Mutating an antibody Fv against translation initiation factor IF-1

The surface in question is a stretch of beta strands and connecting loops on translation initiation factor IF-1 from a Verrucomicrobiota bacterium, a small protein that helps start protein synthesis. The binder is an antibody Fv with a heavy and a light chain. All structures and binding outcomes here are computed predictions, and none has been measured in the laboratory.

Target sequence: MSREDAIKVEGLIVEVLKANLFRVELANRHRLVAHVAAKARSTQLRFSPGDKVTVEMSPYDLSKGRITAEKSF

Starting Fv: VH: EVQLVQSGAEVKKPGESLRISCKGSGYTFGWHRIEWVRQMPGKGLEWMGDIRALFSYINYSPSFQGHVTISADKSISTAYLQWSSLKASDTAMYYCARGDGDIGSPFEYWGQGTLVTVSS VL: DIVMTQTPLSLPVTPGEPASISCKSSQSLLDDDMDIDDLTWYLQKPGQSPQLLIYWASYLASGVPDRFSGSGSGTDFTLKISRVEAEDVGVYYCQNGLSRLPTFGQGTKLEIK

Co-folded model of the target and the binder:
């Protein structure tokens, strides 16, 4: 499936909402709700408040994001 | 601290044009959607459409497509709802709201409403 | 479009008694990625703008008293007030938050009888 317009940004996990669902704060102080991508869940990565993560967002819905396993350089 | 302040009540005649406004403060205006909601006298809430000013993305409810125009001016943190030719059936309360906050889709903040009265 | 159907449309109650409002959606509101039901409840008190009460079917918004609760999943949702107080009068709306077209239910007018 194509993800042609995804925005990739770095953010900071500020709250655990439930298993695999987190509130993330971006550098511009915007907060969004991010879920852990299926691929990232299969790698058994753990996420906690204070972790820096890469979040994929659609420009059509900036309130939601997807945390991926990809490292950001 | 987030506030949405709408323009004042309007009394108009059929056929006249009108633009009402919603000014956002306390946040980065263009980042979040502004939603428009109609409430006809004695009736429920109807979503009309929204705008994300950052990208100039505008969505309309099928019921309102072609009947109103939604726009924004980021430089003054203001969204607009506009009619080119009002009808008596446009008499209603109009709310703006901010929709895509940090809890997702809910309309977390609402303006005070703008009452539009269109009478023949 | 996701159609939201509320029952009852009018709900007269005696202060201190419980109240229950049903909201049914024409399609599941489960967000598979977030594992939440994207159903929102608002209260519009007389003469006021709507205010957020409950989001994700069961999460109370900030400042909402704990006599309010939300439950349900998929297509069937319920708002409950354990003991109705005079300030709870108004019109309650459910809203679909899942689709690009955020439709409202018809509203339930809660009144003191």
């Amino acid at each position: 499936m194509s993800r042609e317009d995804a925005i990739k940004v770095e953010g900071l996990i500020v709250e655990v909402l439930k298993a695999n669902l987190f509130r993330v704060e971006l550098a511009n102080r915007h907060r969004l709700v991010a879920h852990v991508a299926a691929k990232a869940r299969s790698t058994q990565l753990r996420f906690s408040p204070g972790d820096k993560v890469t979040v994929e967002m659609s420009p059509y819905d900036l309130s939601k994001g997807r945390i991926t396993a990809e490292k950001s350089f | 601290e987030v506030q949405l302040v709408q323009s004042g009540a309007e009394v108009k005649k059929p056929g006249e044009s009108l633009r009402i406004s919603c000014k956002g403060s306390g946040y980065t205006f263009g980042w979040h959607r502004i939603e428009w909601v109609r409430q006809m006298p004695g009736k429920g809430l109807e979503w009309m459409g929204d705008i994300r000013a950052l990208f100039s993305y505008i969505n309309y409810s099928p019921s309102f497509q072609g009947h109103v125009t939604i726009s924004a001016d980021k430089s003054i943190s203001t969204a607009y709802l506009q009619w080119s030719s009002l009808k008596a059936s446009d008499t209603a309360m109009y709310y703006c709201a901010r929709g895509d906050g940090d809890i997702g889709s809910p309309f977390e903040y609402w303006g005070q409403g703008t009452l539009v009265t269109v009478s023949s | 479009d996701i159609v939201m159907t509320q029952t009852p449309l009018s709900l007269p109650v005696t202060p201190g008694e419980p109240a229950s409002i049903s909201c049914k959606s024409s399609q599941s509101l489960l967000d598979d990625d977030m594992d939440i039901d994207d159903l929102t409840w608002y209260l519009q008190k007389p003469g006021q703008s709507p205010q957020l009460l409950i989001y994700w079917a069961s999460y109370l918004a900030s400042g909402v008293p704990d006599r309010f609760s939300g439950s349900g999943s998929g297509t069937d949702f319920t708002l409950k007030i354990s003991r109705v107080e005079a300030e709870d009068v108004g019109v309650y709306y459910c809203q679909n938050g899942l689709s690009r077209l955020p439709t409202f239910g018809q509203g339930t007018k809660l009144e003191i009888k």

Residues are numbered sequentially along each chain, not by an antibody numbering scheme. Each candidate is made from, and compared with, the best design so far, called the parent.

1. With serine in place of heavy Gly101 and glutamate in place of light Asp31, computed binding goes down. Neither the starting Fv nor this candidate settles into a reliable position on the target, so contacts cannot explain the drop. The starting Fv remains the parent.

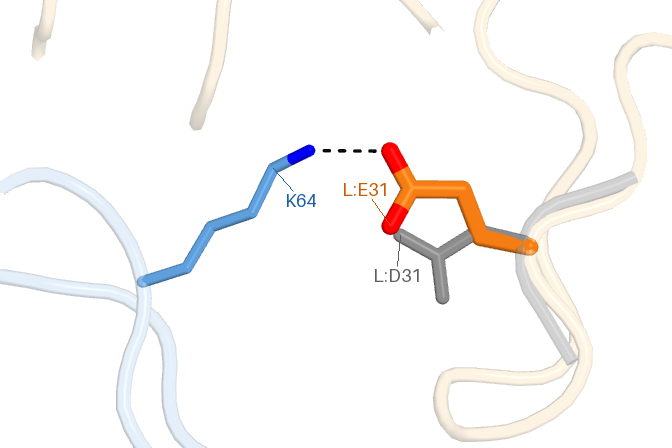
Glutamate in place of light Asp31 near target Lys64, with the old side chain gray, the new one orange and the target blue. The close-ups each come from a single predicted structure, whose polar contacts are dashed; the text counts only contacts that most of the models share.

2. Asparagine in place of heavy Thr28 and glutamine in place of heavy Arg52 are expected to enhance affinity greatly. The Fv now docks in a defined way: heavy Asn28, in CDR-H1, hydrogen bonds to the backbone of target Asn28, and heavy Gln52, in CDR-H2, to that of target Pro59. Neutral amides suit exposed loop backbone and may anchor the Fv, though their separate contributions are unknown. This candidate becomes the parent.

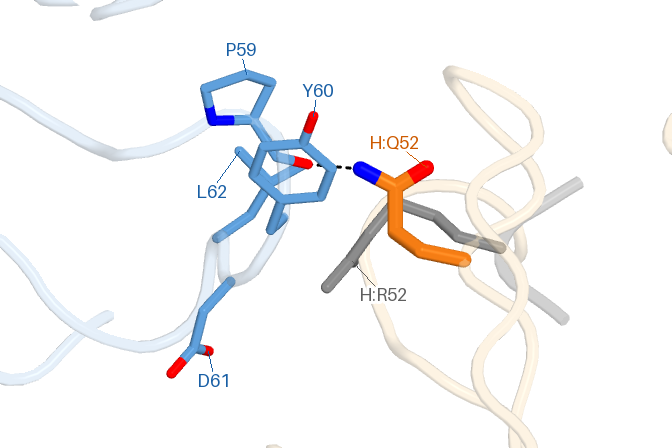
Glutamine in place of heavy Arg52, with target Pro59, Tyr60, Asp61 and Leu62.

3. Threonine in place of heavy Gly101, tryptophan in place of heavy Gly104 and glutamine in place of light Asp33 are expected to reduce affinity. In CDR-H3, position 101 still just grazes target Ser63, while Trp104 lies against target Val33, Ser63 and Lys64, far more than glycine reached. Light Gln33 keeps the contact with target His35. However, heavy His32 loses its hydrogen bond to target His30, and light Met34 shifts from target Val33 toward His35. The added bulk may displace neighbouring loops.

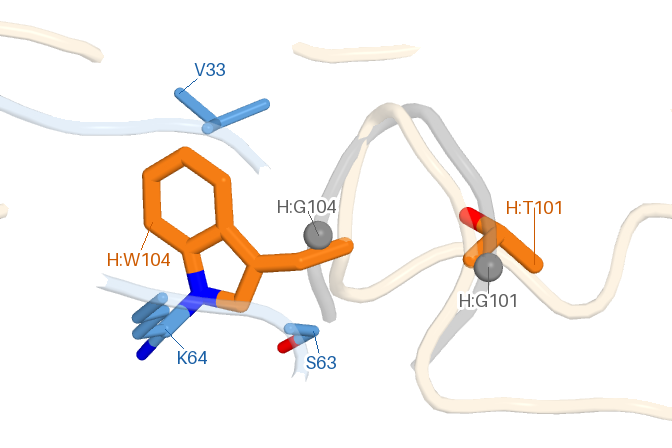
Tryptophan in place of heavy Gly104 and threonine in place of heavy Gly101, with target Val33, Ser63 and Lys64.

4. Leucine in place of both heavy Asp100 and light Asp33 leaves computed binding about level. Heavy Asp100 rested on target Ser63, close to the like charge of target Asp61; leucine removes that repulsion but makes no lasting contact, so the effects may cancel. Light Leu33 meets target His35 as aspartate did. The parent stays.

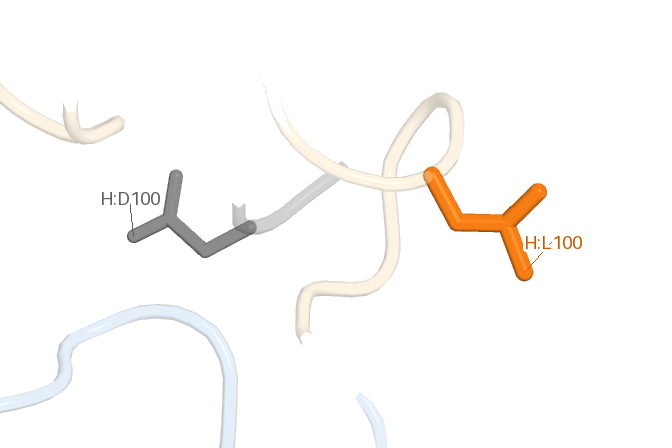
Leucine in place of heavy Asp100, with the old binder laid onto the new pose and no target residue close enough to draw.

5. Computed binding falls sharply with arginine in place of heavy Gln52, asparagine in place of heavy Asp100 and phenylalanine in place of light Leu30. Arg52 trades the hydrogen bond to target Pro59 for one to the backbone of target Tyr60, and leans on that residue. Asn100 loses target Ser63, and light position 30 stays clear of the target. Since the starting Fv also has Arg52, its long, charged side chain is the likeliest cause, though it is not tested alone.

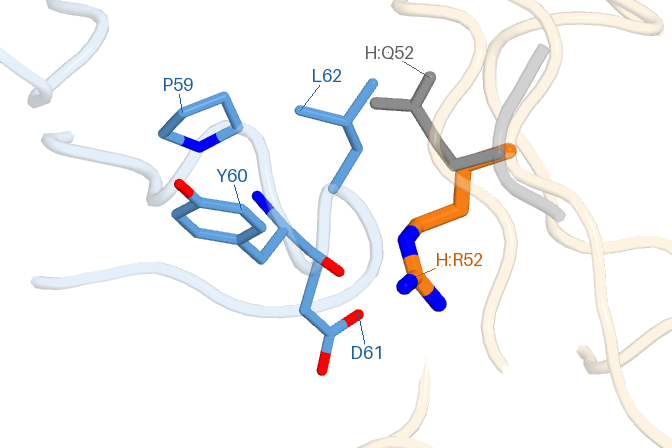
Arginine in place of heavy Gln52, with target Pro59, Tyr60, Asp61 and Leu62.

6. Arginine in place of heavy Tyr57, together with glycine in place of light Asp33, lowers predicted affinity. Arg57 covers target Pro59 and Tyr60 as tyrosine did, but brings a charge to a largely nonpolar patch. Gly33 only brushes target His35 and Arg41, having no side chain to lay against the histidine. Either mutation could outweigh the new contacts of heavy Trp31 with target Asn28 and light Arg100 with target Tyr60.

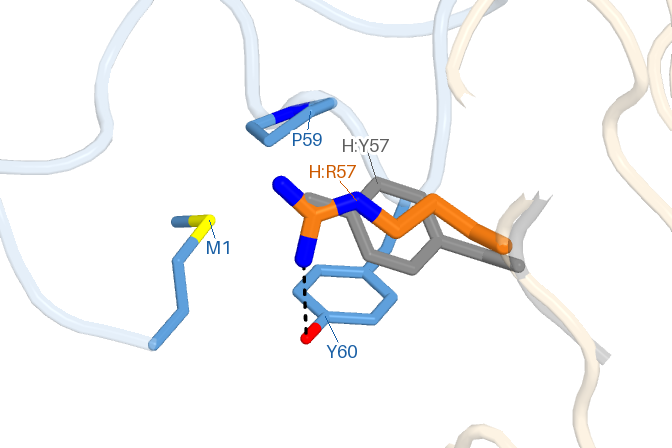
Arginine in place of heavy Tyr57, with target Met1, Pro59 and Tyr60.

7. Proline in place of light Ile36 and tryptophan in place of light Tyr59 send computed binding steeply down. Both original residues skimmed target Lys18, with Ile36 also near target Leu21, and now the Fv has no dependable placement. Proline restricts the backbone and might distort CDR-L1, but the larger ring in CDR-L2 could also be responsible.

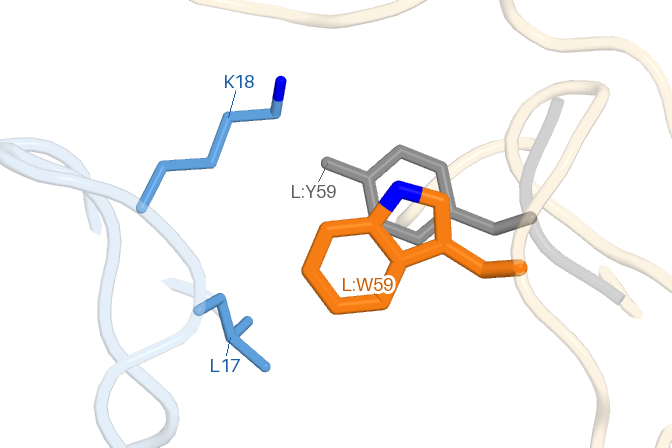
Tryptophan in place of light Tyr59, with target Leu17 and Lys18.

8. Tryptophan in place of both heavy Tyr57 and light Met34 is expected to reduce affinity. Heavy Trp57 keeps target Tyr60 but loses Pro59. Light Trp34 adds target Ala34 and His35 to methionine's contacts with Leu21, Val33 and Lys64. Around it, light Asp31 and Asp35 lose their salt bridges to target Lys64 and Lys18, and light Asp33 leaves target His35. The bulky ring seems to gain its contacts at its neighbours' expense.

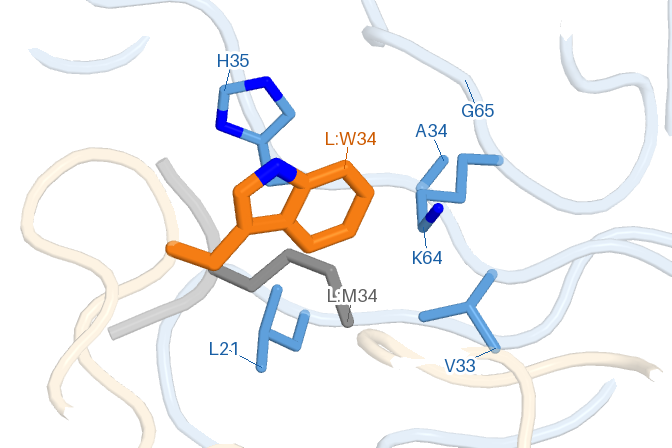
Tryptophan in place of light Met34, with target Leu21, Val33, Ala34, His35, Lys64 and Gly65.

9. With arginine in place of light Leu60 and phenylalanine in place of light Ala61, computed binding goes up. Neither CDR-L2 position touches the target consistently, before or after, so the contacts do not explain the gain. Both mutations pass into the new parent.

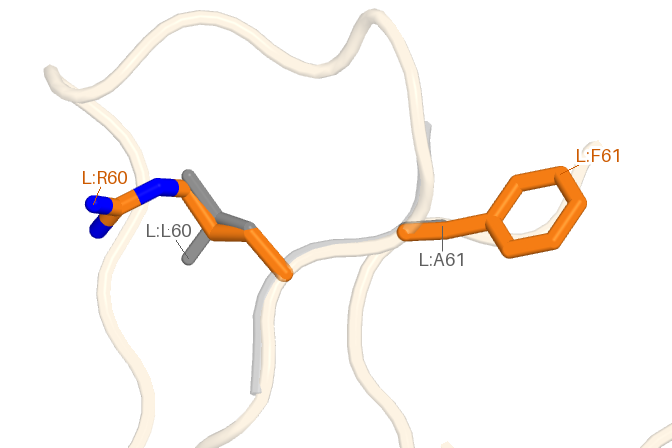
Arginine in place of light Leu60 and phenylalanine in place of light Ala61, with no target residue close enough to draw.

10. Isoleucine in place of heavy Tyr57 and serine in place of heavy Gly101 make little difference to predicted affinity. Ile57 still covers target Pro59 and Tyr60, Ser101 grazes target Ser63 as glycine did, and heavy Gln52 picks up target Leu62. Position 57 apparently needs no aromatic ring to fit this patch. The parent is kept.

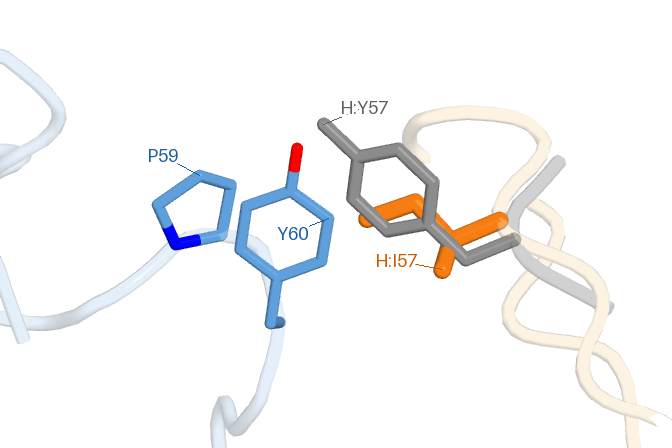
Isoleucine in place of heavy Tyr57, with target Pro59 and Tyr60.

11. Computed binding holds roughly steady with glycine in place of heavy Asp100 and leucine in place of both light Met34 and light Ile36. Gly100 removes the negative charge near target Asp61. Leu34 retains target Leu21 but loses Val33 and Lys64, while Leu36 sits more firmly on target Lys18. Heavy Asp102 gains a salt bridge to target Arg23 and contact with Arg31, whereas light Trp56 leaves target Leu21. Gains and losses seem to balance, and the parent stays.

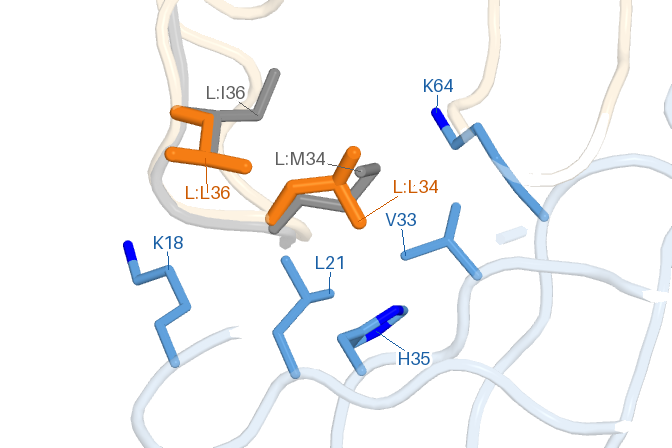
Leucine in place of light Met34 and Ile36, with target Lys18, Leu21, Val33, His35 and Lys64.

12. Glutamate in place of light Asp32, again with leucine in place of light Met34 and Ile36, is not expected to shift affinity appreciably. Position 32 stays off the target. Leu34 now meets target Leu21, His35 and Lys64 rather than Val33, and its backbone hydrogen bonds to target Lys18. Leu36 lies against target Lys18 and Leu21. Heavy Asp102 and light Trp56 rearrange as in the previous candidate, again with no net benefit.

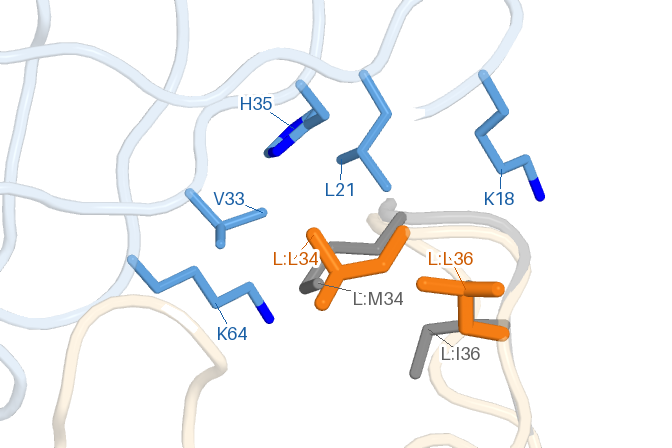
Leucine in place of light Met34 and Ile36 in this candidate, with target Lys18, Leu21, Val33, His35 and Lys64.

13. Alanine in place of heavy Leu54 and asparagine in place of light Asp35 are expected to reduce affinity severely. Position 54 has only slight contact with target Leu62 either way. Asn35 preserves the backbone hydrogen bond to target Lys18 but, being neutral, cannot form the salt bridge. That loss is the likelier cause, and new contacts of heavy Trp31 with target Met57 and heavy Gln52 with target Leu62 do not compensate.

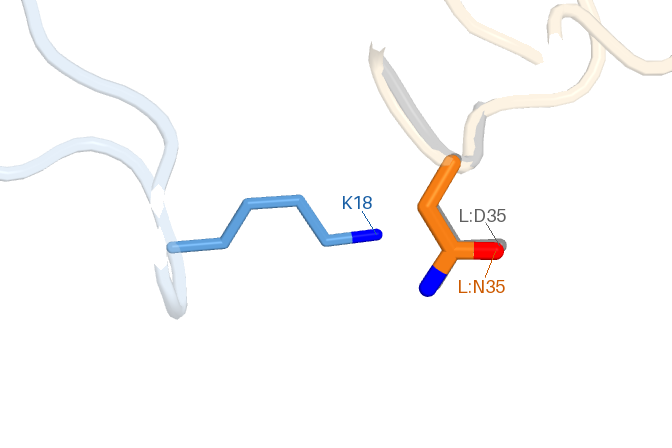
Asparagine in place of light Asp35, with target Lys18.

14. Tryptophan in place of light Asp33 and glutamate in place of light Asp35 bring a large fall in computed binding. Trp33 spreads beyond target His35 onto Lys64, Gly65 and Arg66. Glu35 keeps the charge and the backbone hydrogen bond, yet the salt bridge to target Lys18 disappears again. This suggests that aspartate's length matters as well as its charge, although the tryptophan may contribute.

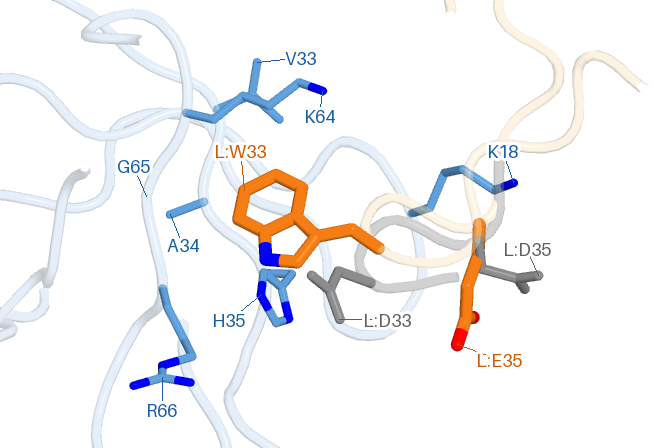
Tryptophan in place of light Asp33 and glutamate in place of light Asp35, with target Lys18, Val33, His35, Lys64 and Arg66 among the residues drawn.

15. With glutamine in place of both heavy Gly104 and light Asp31, computed binding goes down. Heavy Gln104 reaches target Lys64, where glycine only skimmed target Ser63. Light Gln31, however, gives up the salt bridge to that lysine and drifts clear. A neutral contact is probably a poor exchange for a charge pair.

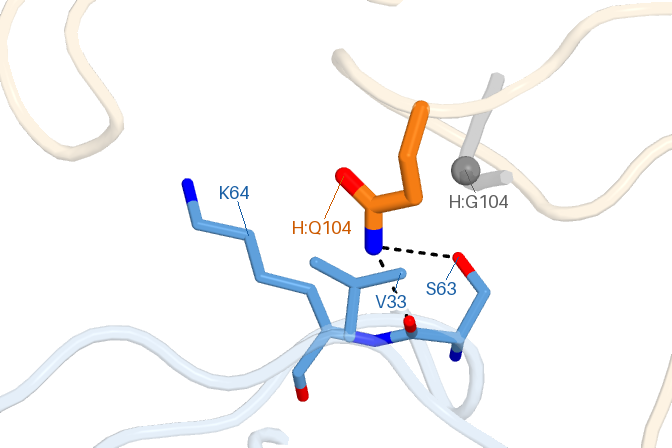
Glutamine in place of heavy Gly104, with target Val33, Ser63 and Lys64.

16. Asparagine in place of heavy Ser105, alanine in place of heavy Pro106 and leucine in place of light Ile36 are expected to enhance affinity. Asn105 comes just within reach of target Ser63, and position 106 stays away. Leu36 rests on target Lys18 and Leu21, which isoleucine scarcely reached. Heavy Asp102 gains the salt bridge to target Arg23 and contact with Arg31, while light Met34 loses target Val33 and light Trp56 loses target Leu21. Leu36 and that salt bridge also appeared in candidates 11 and 12 without a gain, so the CDR-H3 mutations may contribute indirectly. This candidate becomes the parent.

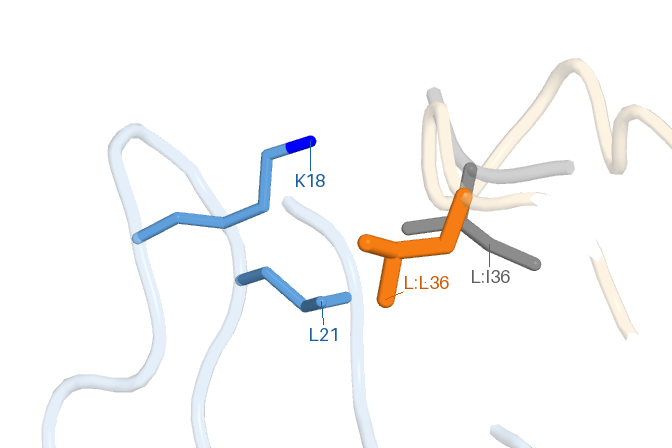
Leucine in place of light Ile36, with target Lys18 and Leu21.

17. Glycine in place of heavy Asp100 and leucine in place of light Met34 leave computed binding essentially unchanged. Gly100 loosens the contact with target Ser63, and Leu34 keeps target Leu21 while losing Lys64. Both positions appear to tolerate these replacements, and the parent stands.

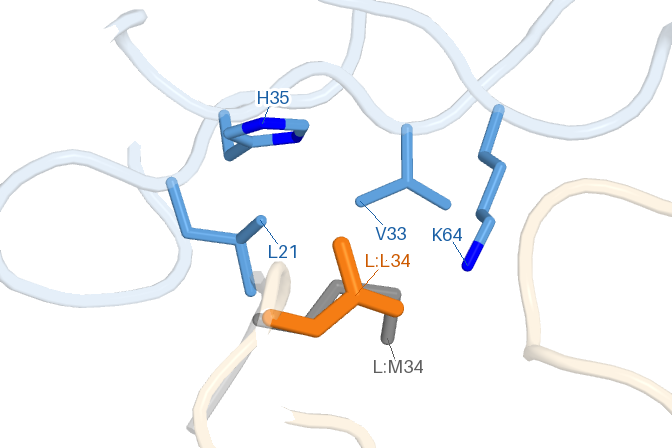
Leucine in place of light Met34, with target Leu21, Val33, His35 and Lys64.

Candidate 16 is the best design overall, carrying heavy Asn28, Gln52, Asn105 and Ala106 with light Leu36, Arg60 and Phe61. Its predicted binding is far better than the starting Fv's, though its interface is modelled with only moderate confidence.

Final Fv: VH: EVQLVQSGAEVKKPGESLRISCKGSGYNFGWHRIEWVRQMPGKGLEWMGDIQALFSYINYSPSFQGHVTISADKSISTAYLQWSSLKASDTAMYYCARGDGDIGNAFEYWGQGTLVTVSS VL: DIVMTQTPLSLPVTPGEPASISCKSSQSLLDDDMDLDDLTWYLQKPGQSPQLLIYWASYRFSGVPDRFSGSGSGTDFTLKISRVEAEDVGVYYCQNGLSRLPTFGQGTKLEIK

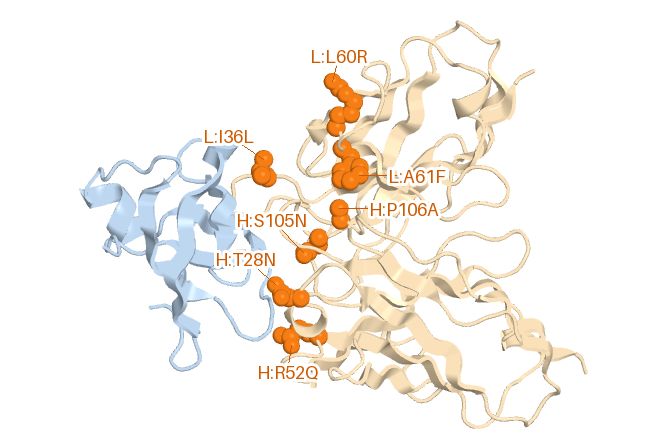
The whole final complex, with the target pale blue, the binder pale orange and side chains that differ from the start as orange spheres.

For this target, the predictions favor aspartates facing its basic residues: light Asp35 at Lys18, light Asp31 at Lys64 and heavy Asp102 at Arg23. They also favor neutral amides at heavy positions 28 and 52, bonding to the backbone of target Asn28 and Pro59. Heavy Arg33 and His32 add hydrogen bonds to the target Tyr60 backbone and target His30.

Nonpolar side chains complete the modelled interface. Heavy Trp31 covers target Leu26, His30 and Leu62, heavy Phe55 covers target Ile7, Pro59 and Leu62, and tyrosine or isoleucine at heavy 57 covers target Pro59 and Tyr60. Methionine or leucine at light 34 and leucine at light 36 suit target Leu21, while light Trp56 meets target Leu17 and Val33.

The predictions disfavor designs that replace light Asp35 or Asp31, restore heavy Arg52, put proline at light 36, or add bulk at heavy 104 or light 34, although each of these is seen only alongside other mutations. Preserving the charge pairs and backbone hydrogen bonds appears to matter more than covering extra surface.